Designing a minibinder against magnesium-dependent phosphatase-1

The target is magnesium-dependent phosphatase-1 from Thermofilum.

Target sequence: MPLKLIILDLDGTLWSHKDISSTRPPFIRIDDETLVDSANNFVRLDPCARRLLESAKKKGVLLAIASWNNPDIALQALRVLGLDGFFDFPVVEPHPGKDRMVEKILARLGVAEEDAVFVDDTEYMVDLVRARFPRMSVYRVGGDIRDLCELIDRLGLSDA

Starting binder sequence: MSREEVYGFINREWDEALEELRDKREFVRYKRFVQRFMERNSRGEFDKEEFEEEFREFLRELKR

The predicted pose of the binder on its target:
């Protein structure tokens, strides 16, 4: 299977927090997987988030973000966690149009939709992307997969 | 209402409101407002006229 690209949502997907734009930076990294903001809000990575990103890079799979968020807040969180360098094209925009974000990602990275995977926890976002890109593999966290650990298995990335 | 019609409406209204959402709290309120209606639409509970009326009222309250 020639997987070339994984497109990841942030909230509820890469990390457990459901809306990082509602937090109050600056963030402090209190361990490898956890941030806290200035108001005692915690942002915790999925247990397999780092492993997924590392395995994808090792196998030459491109990584992108499609996130409806305040880019300043979300990108700061990624930097503080040390994850920003994994992404070939992070798209964080303050609008709900993930189909437009995915379109931009596919065009920028030169990847056909059938060679990409989209991962998101939100049912209406999954439906939106499936409708626009019917040949794309789409996984809903909390539906198709439990978490990113299961995604690693489904995508054949476990042998890292 | 179809998913494309709901999305198209939200995008048009969002683009017009973006210049007026100058602080973080207004963005979060707007985002949660829109999320509620997108969830209602996915469950077949969306009423376009109700959404349009509520959204315009929300925008008026932001402007005061």
């Amino acid at each position: 299977m020639p997987l070339k690209l994984i497109i990841l949502d942030l909230d509820g997907t890469l990390w457990s927090h459901k809306d990082i734009s509602s937090t109050r930076p600056p963030f402090i990294r209190i361990d490898d997987e956890t941030l806290v903001d200035s108001a005692n809000n915690f942002v915790r990575l999925d247990p397999c988030a780092r492993r997924l990103l590392e395995s994808a890079k090792k196998k030459g799979v491109l990584l992108a973000i499609a996130s409806w968020n305040n880019p300043d807040i979300a990108l700061q969180a990624l930097r503080v966690l040390g994850l920003d360098g994994f992404f070939d094209f992070p798209v964080v925009e303050p609008h709900p149009g993930k189909d437009r974000m995915v379109e931009k990602i596919l065009a920028r990275l030169g990847v056909a939709e059938e060679d990409a995977v989209f991962v998101d926890d939100t049912e209406y976002m999954v439906d939106l992307v499936r409708a626009r890109f019917p040949r794309m593999s789409v996984y809903r966290v909390g539906g198709d997969i439990r978490d990113l650990c299961e995604l690693i298995d489904r995508l054949g990335l476990s042998d890292a | 209402m179809s998913r494309e019609e709901v999305y198209g409406f939200i995008n048009r209204e969002w683009d017009e409101a973006l210049e007026e959402l100058r602080d973080k709290r207004e963005f979060v309120r707007y985002k949660r407002f829109v999320q509620r209606f997108m969830e209602r639409n996915s469950r077949g509970e969306f009423d376009k006229e109700e959404f349009e009326e509520e959204f315009r009222e929300f925008l008026r309250e932001l402007k005061r």

All structures and outcomes here are computed predictions, and none comes from an assay.

The first candidate carries F27M and V28T, and is predicted to be a worse binder than the starting design. In the binder's second helix, F27 rests against the target's S21, N69, N70 and P94, and V28 against its S22. The candidate has no reliable placement on the target. Methionine may fill the site less well than a flat ring, and threonine adds polarity, but either change could be responsible. The starting design remains the working design.

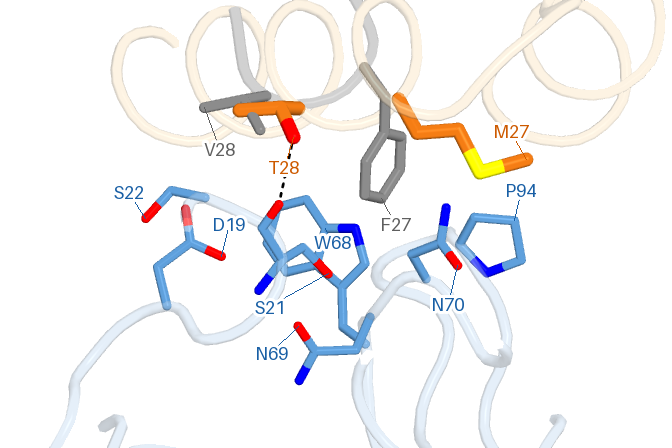
F27M and V28T near target S21, S22, N69, N70 and P94, with old side chains in gray, new ones in orange and target residues in blue. These views use one predicted model apiece and draw its polar contacts as dashes; the text goes by what most predictions agree on, which may be fewer bonds.

The Q35R variant, in the model, may well bind as tightly as the working design. Q35, in the second helix, lies against the target's W68, whereas arginine only grazes target K18, D19 and Y124. Elsewhere, binder W14 gains contact with target P96, and binder L18 with target H95. These gains may offset the loss, and the change is not kept.

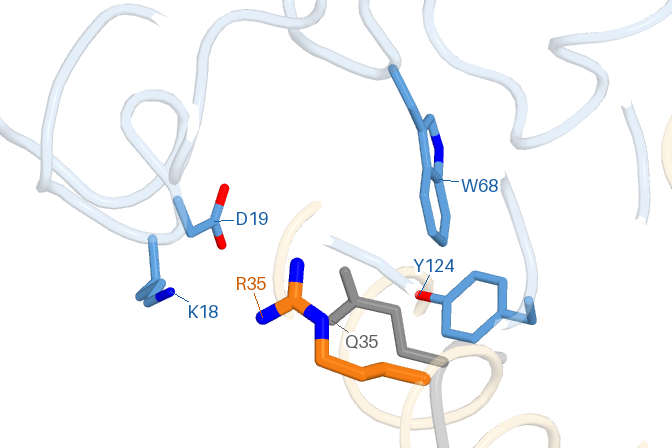
Q35R with target K18, D19, W68 and Y124.

Owing to K24Y and M38W together, the modelled complex weakens. Both sit in the second helix. K24 touches target S22 and I73 and hydrogen-bonds to the backbone of T23, while M38 lies against target P96 and Y124. Tyrosine would remove a positive charge close to the target's R24, yet the candidate finds no dependable binding position. One or both rings may be too bulky to replace these flexible chains, and the pair is dropped.

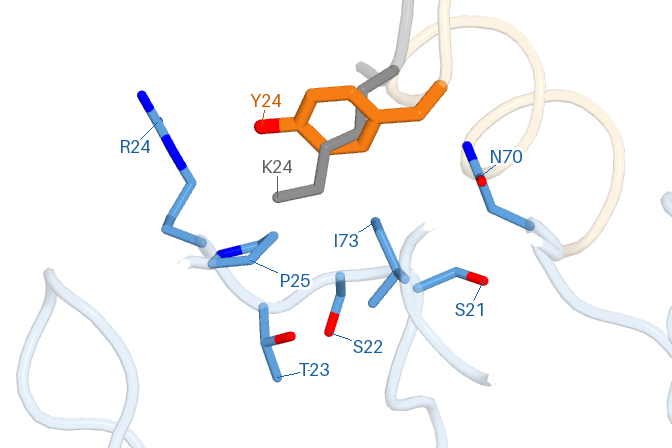
K24Y with target S22, T23, R24 and I73.

Next comes D15L, in the first helix, and the prediction is that it is probably a better binder. The aspartate only brushes target R100, but leucine settles against target H95. Binder E4, Y7 and W14 also gain contacts with target A131, D127 and W68, respectively. The benefit could come from the new packing or from removing an aspartate, which is poor at supporting a helix. D15L enters the working design.

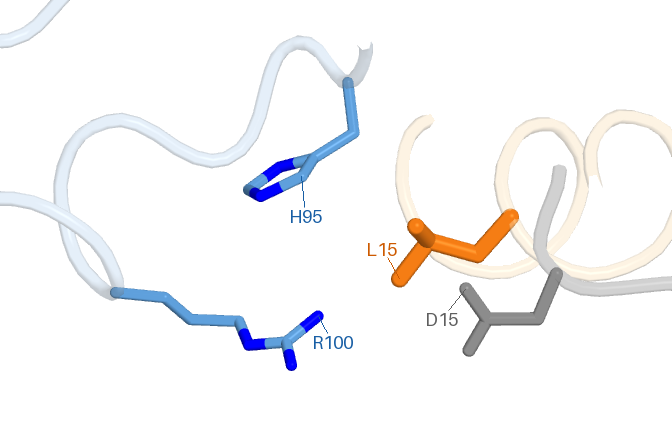
D15L with target H95 and R100.

The variant with N11M and K31V is expected to bind far less tightly than the working design. N11, in the first helix, touches target P96. K31, in the second, forms a salt bridge with target D19, lies against W68 and hydrogen-bonds to its backbone. No trustworthy complex emerges for the candidate. Valine can supply neither the charge nor the side-chain hydrogen bond, which makes K31V the likelier cause, although N11M is not tested separately. Both are discarded.

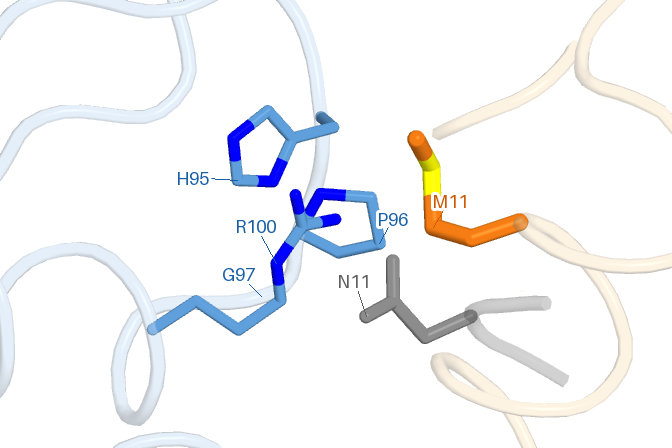
N11M, laid onto the earlier design's pose, with target H95, P96, G97 and R100.

With R32Y and Q35Y, the computed complex weakens sharply. R32, in the second helix, has only glancing contact with target D19 and S22, and Q35 sits against target W68. The model cannot place the candidate with any certainty. Since position 35 accepts arginine, glutamine itself seems dispensable; the trouble may be a rigid ring at either site, or the loss of positive charge near D19. The working design is unchanged.

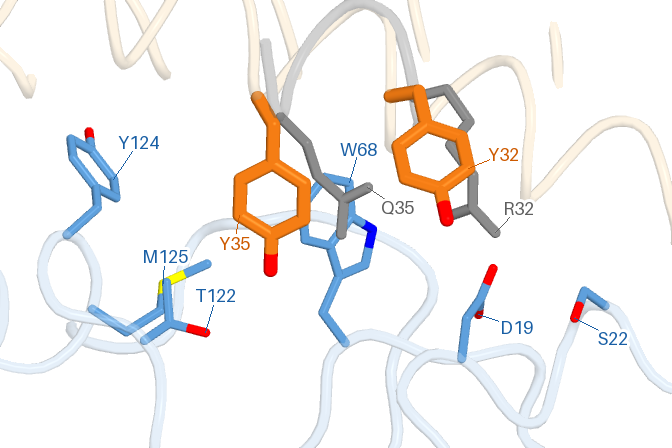
R32Y and Q35Y with target D19, S22, W68 and Y124.

N11I with R29K gives what is probably a better binder, by prediction. Where asparagine touches only target P96, isoleucine reaches P96, G97 and L128, a largely nonpolar patch that should suit a branched hydrocarbon. Position 29, in the second helix, has no lasting target contact with either side chain. Binder K31 gains packing against target D19, while binder K24 loses it against I73. The contacts point to N11I without isolating it, and both changes are carried forward.

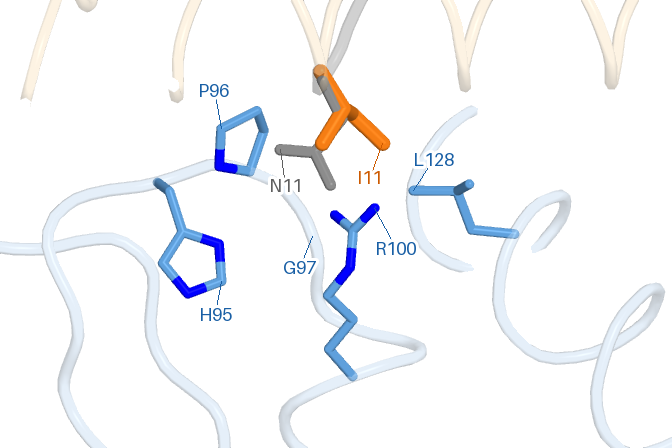
N11I with target P96, G97 and L128.

According to the model, the K31Y and E39F variant may well bind much less tightly than the working design. Binder K31 now makes salt bridges with both D11 and D19 of the target, and hydrogen bonds with N69 and the W68 backbone. E39, farther along the same helix, lies against target Y124. The candidate has no settled position. A neutral ring is presumably a poor substitute for a positive charge beside aspartates, though E39F may contribute. Neither is kept.

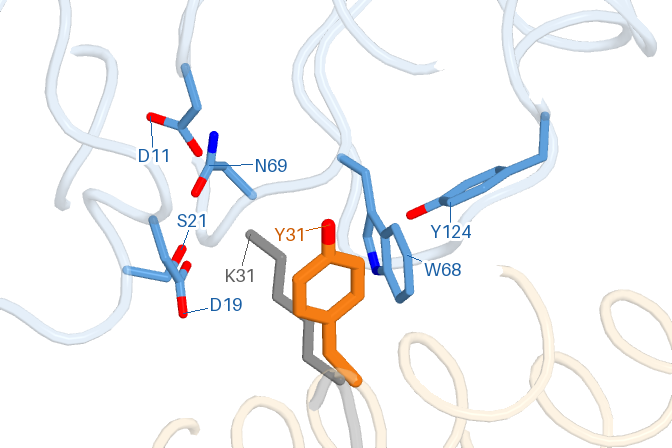
K31Y, laid onto the earlier design's pose, with target D11, D19, W68 and N69.

Owing to Y7R and V28P, the predicted complex becomes far weaker. Y7, in the first helix, lies against target Y124, D127 and L128 and hydrogen-bonds to D127. Arginine still touches D127 and L128, but loses the hydrogen bond and the contact with Y124. Proline at 28 keeps contact with target S22, yet it lacks a backbone amide hydrogen and may distort the helix. Binder K31 also stops packing against target D19. Either change could do the harm, and both are set aside.

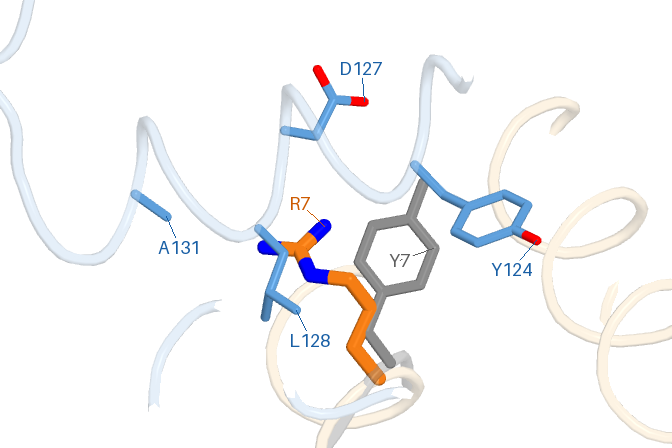
Y7R with target Y124, D127, L128 and A131.

The pairing of I11T and V28S is predicted to make a much worse binder. Threonine only skims target P96, giving up the isoleucine's contacts with G97 and L128. Serine still touches target S22 and adds hydrogen bonds to its backbone and to D19, and binder Q35 gains one to target Y124. However, binder Y7 loses its hold on target D127, binder K31 loses packing against D19, and binder R25 comes near the like-charged R24 of the target. New hydrogen bonds apparently do not repay these losses, and the pair is rejected.

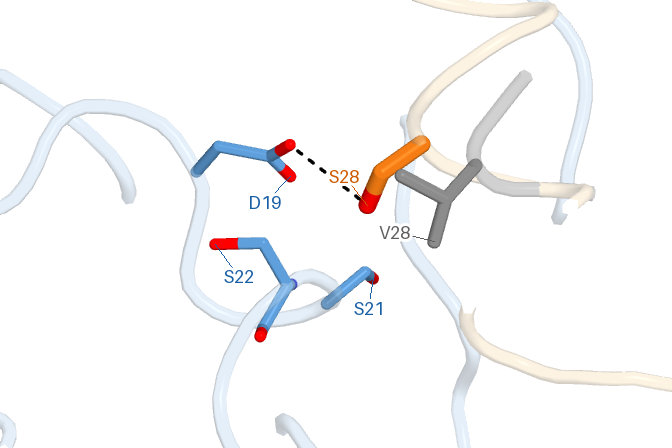
V28S with target D19, S21 and S22.

Taken alone, E39R is expected to bind about as tightly as the working design. Arginine lies against target Y124 just as glutamate does, while binder L18 loses contact with target P94. That a charge reversal matters so little suggests the contact relies on the side chain's carbon stem. E39 stays.

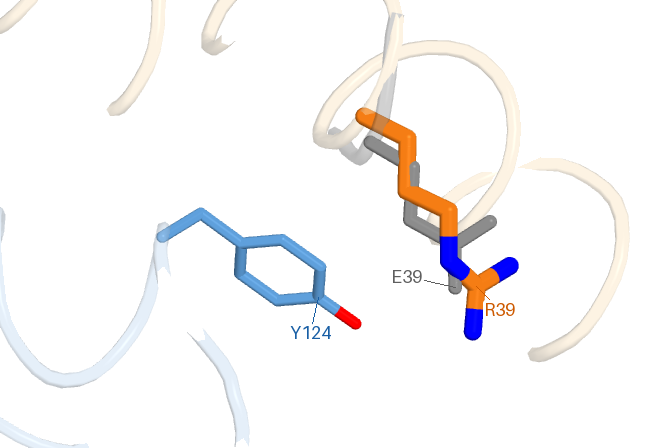
E39R with target Y124.

With R12E and L15N, both in the first helix, the modelled complex strengthens. Position 12 has no persistent target contact before or after, and asparagine at 15 gives up the leucine's contact with target H95. The contacts therefore do not explain the gain. Removing a positive charge in the neighborhood of target R100 is one possible reason. Both changes join the working design.

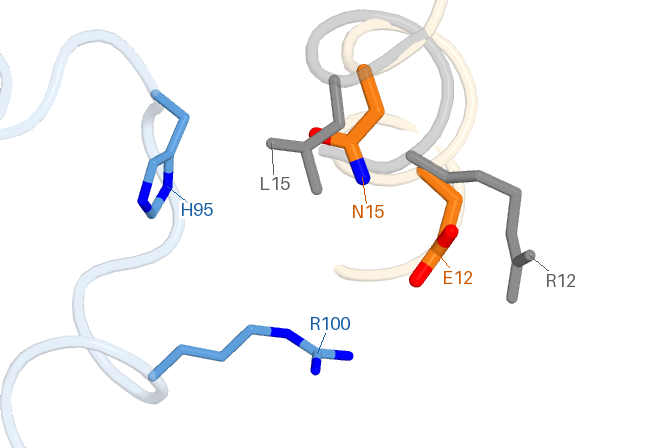
R12E and L15N with target H95 and R100.

N15L with S42A is probably a neutral change, as computed. Leucine restores the contact with target H95. At position 42 in the second helix, serine only grazes target E123, Y124 and D127, whereas alanine rests against E123. The added packing brings no evident benefit, which hints that the earlier gain from D15L owes something to losing the aspartate. The pair is not adopted.

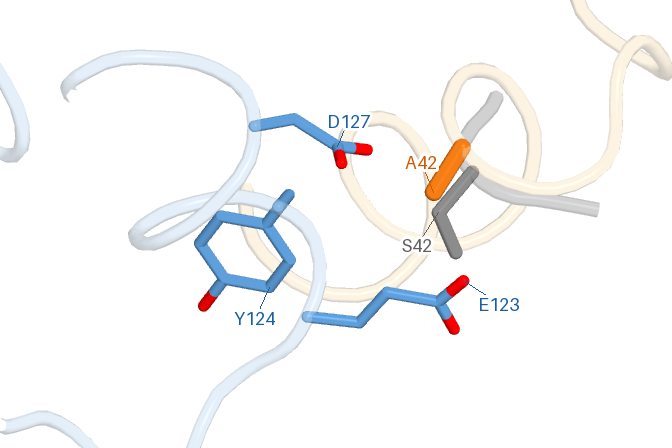
S42A with target E123, Y124 and D127.

The E12A and E39K variant may well match the working design in predicted affinity. Neither glutamate nor alanine at 12 holds a target contact, and lysine at 39 loosens the contact with target Y124. Position 39 again seems indifferent to charge. If position 12 contributes to the earlier gain, losing arginine may matter more than acquiring glutamate. The working design stands.

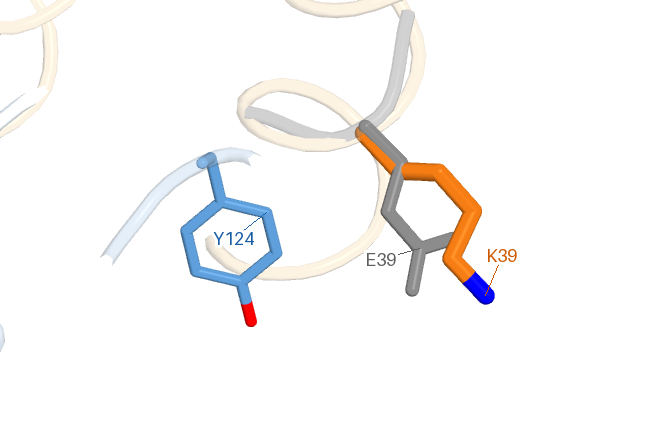
E39K with target Y124.

After R3Q and E12A, the computed complex holds together much as before. Near the start of the first helix, arginine and glutamine at position 3 both make only marginal contact with target D127, and position 12 remains out of steady contact. Both positions appear peripheral in this design, and neither change is retained.

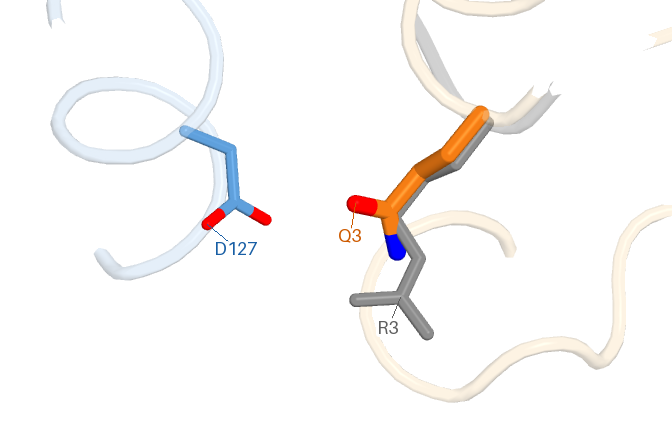
R3Q with target D127.

Y7D with K31L is, by prediction, probably a far worse binder. Y7 lies against target Y124 and hydrogen-bonds to D127; aspartate removes the ring and would put a negative charge beside that acidic residue. Leucine at 31 cannot reproduce the lysine's salt bridge to target D19 or its hydrogen bond to the W68 backbone. The model gives no credible arrangement for the complex. Each change is a plausible cause, and both are dropped.

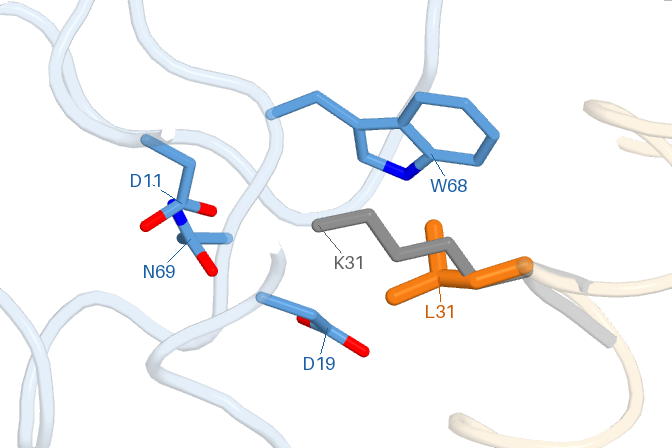
K31L, laid onto the earlier design's pose, with target D11, D19, W68 and N69.

The variant with W14A and N15L is predicted to bind more tightly than the working design. W14, which touches target P94 and H95 in the starting design, by now has no stable target contact, and neither does N15. Alanine at 14 fits against target P96, leucine at 15 meets H95 and R100, and binder K24 regains target I73. Because N15L brings no gain alongside S42A, removing the bulky tryptophan may be what lets the first helix sit better, perhaps in cooperation with the leucine. Both changes are kept.

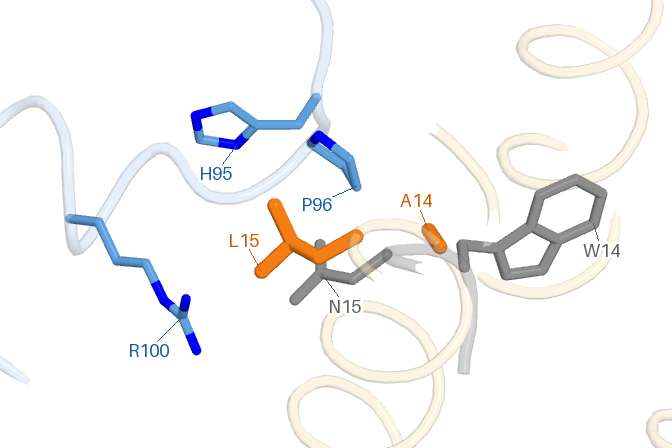
W14A and N15L with target H95, P96 and R100.

With D23N and S42A, the modelled complex stays about as strong as before. Position 23, in the loop between the helices, makes no consistent target contact in either form. Serine at 42 makes none either, and alanine merely brushes target E123. Changes so far toward the margins would be expected to do little, and these are not kept.

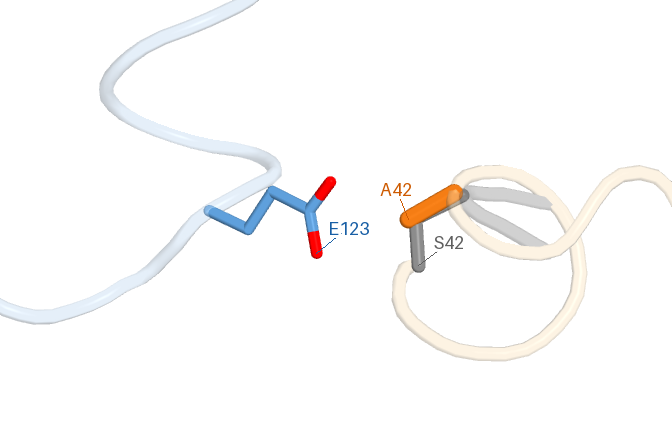
S42A with target E123.

The best design overall carries N11I, R12E, W14A, D15L and R29K. It is predicted to bind far better than the starting design, with a confidently modelled interface.

Final binder sequence: MSREEVYGFIIEEALEALEELRDKREFVKYKRFVQRFMERNSRGEFDKEEFEEEFREFLRELKR

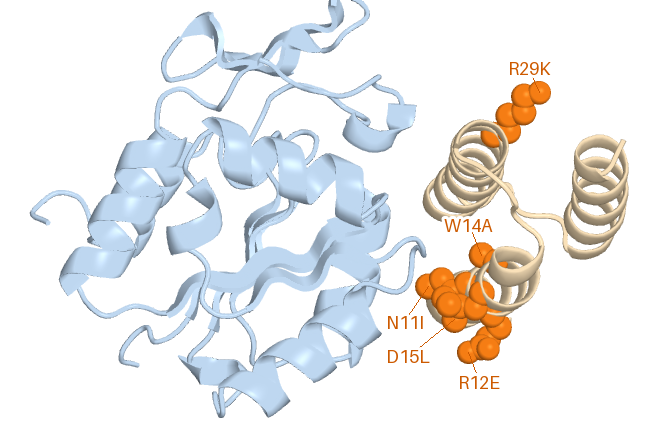
The whole final complex, with the target in pale blue, the binder in pale orange and side chains that differ from the start as orange spheres.

The predictions favor a first helix that presents compact nonpolar side chains to the target's P94 to G97 loop: isoleucine at 11, which also reaches target L128, a small alanine at 14, and leucines at 15 and 18. They favor tyrosine at 7, where the ring meets target Y124 and the hydroxyl can bond to D127. E12 forms a salt bridge with target R100 in the final model, although alanine is tolerated there in an earlier design.

On the second helix, the predictions favor lysine at 31, placed to pair with target D11 and D19 and to bond to the W68 backbone. Every candidate that replaces it fares far worse, though always with a second change. Around it, the model retains the flexible K24 by target S22, T23 and I73, the aromatic F27 by S21, N69 and P94, and the nonpolar V28, V34 and M38 by S22, W68 and Y124, respectively. Binder positions 3, 23, 35, 39 and 42 accept some variation without predicted gain.

On the evidence of paired changes, the things to avoid are a neutral residue at 31, a charged residue at 7, threonine at 11, polar residues or proline at 28, and new aromatic rings along the second helix's contact face.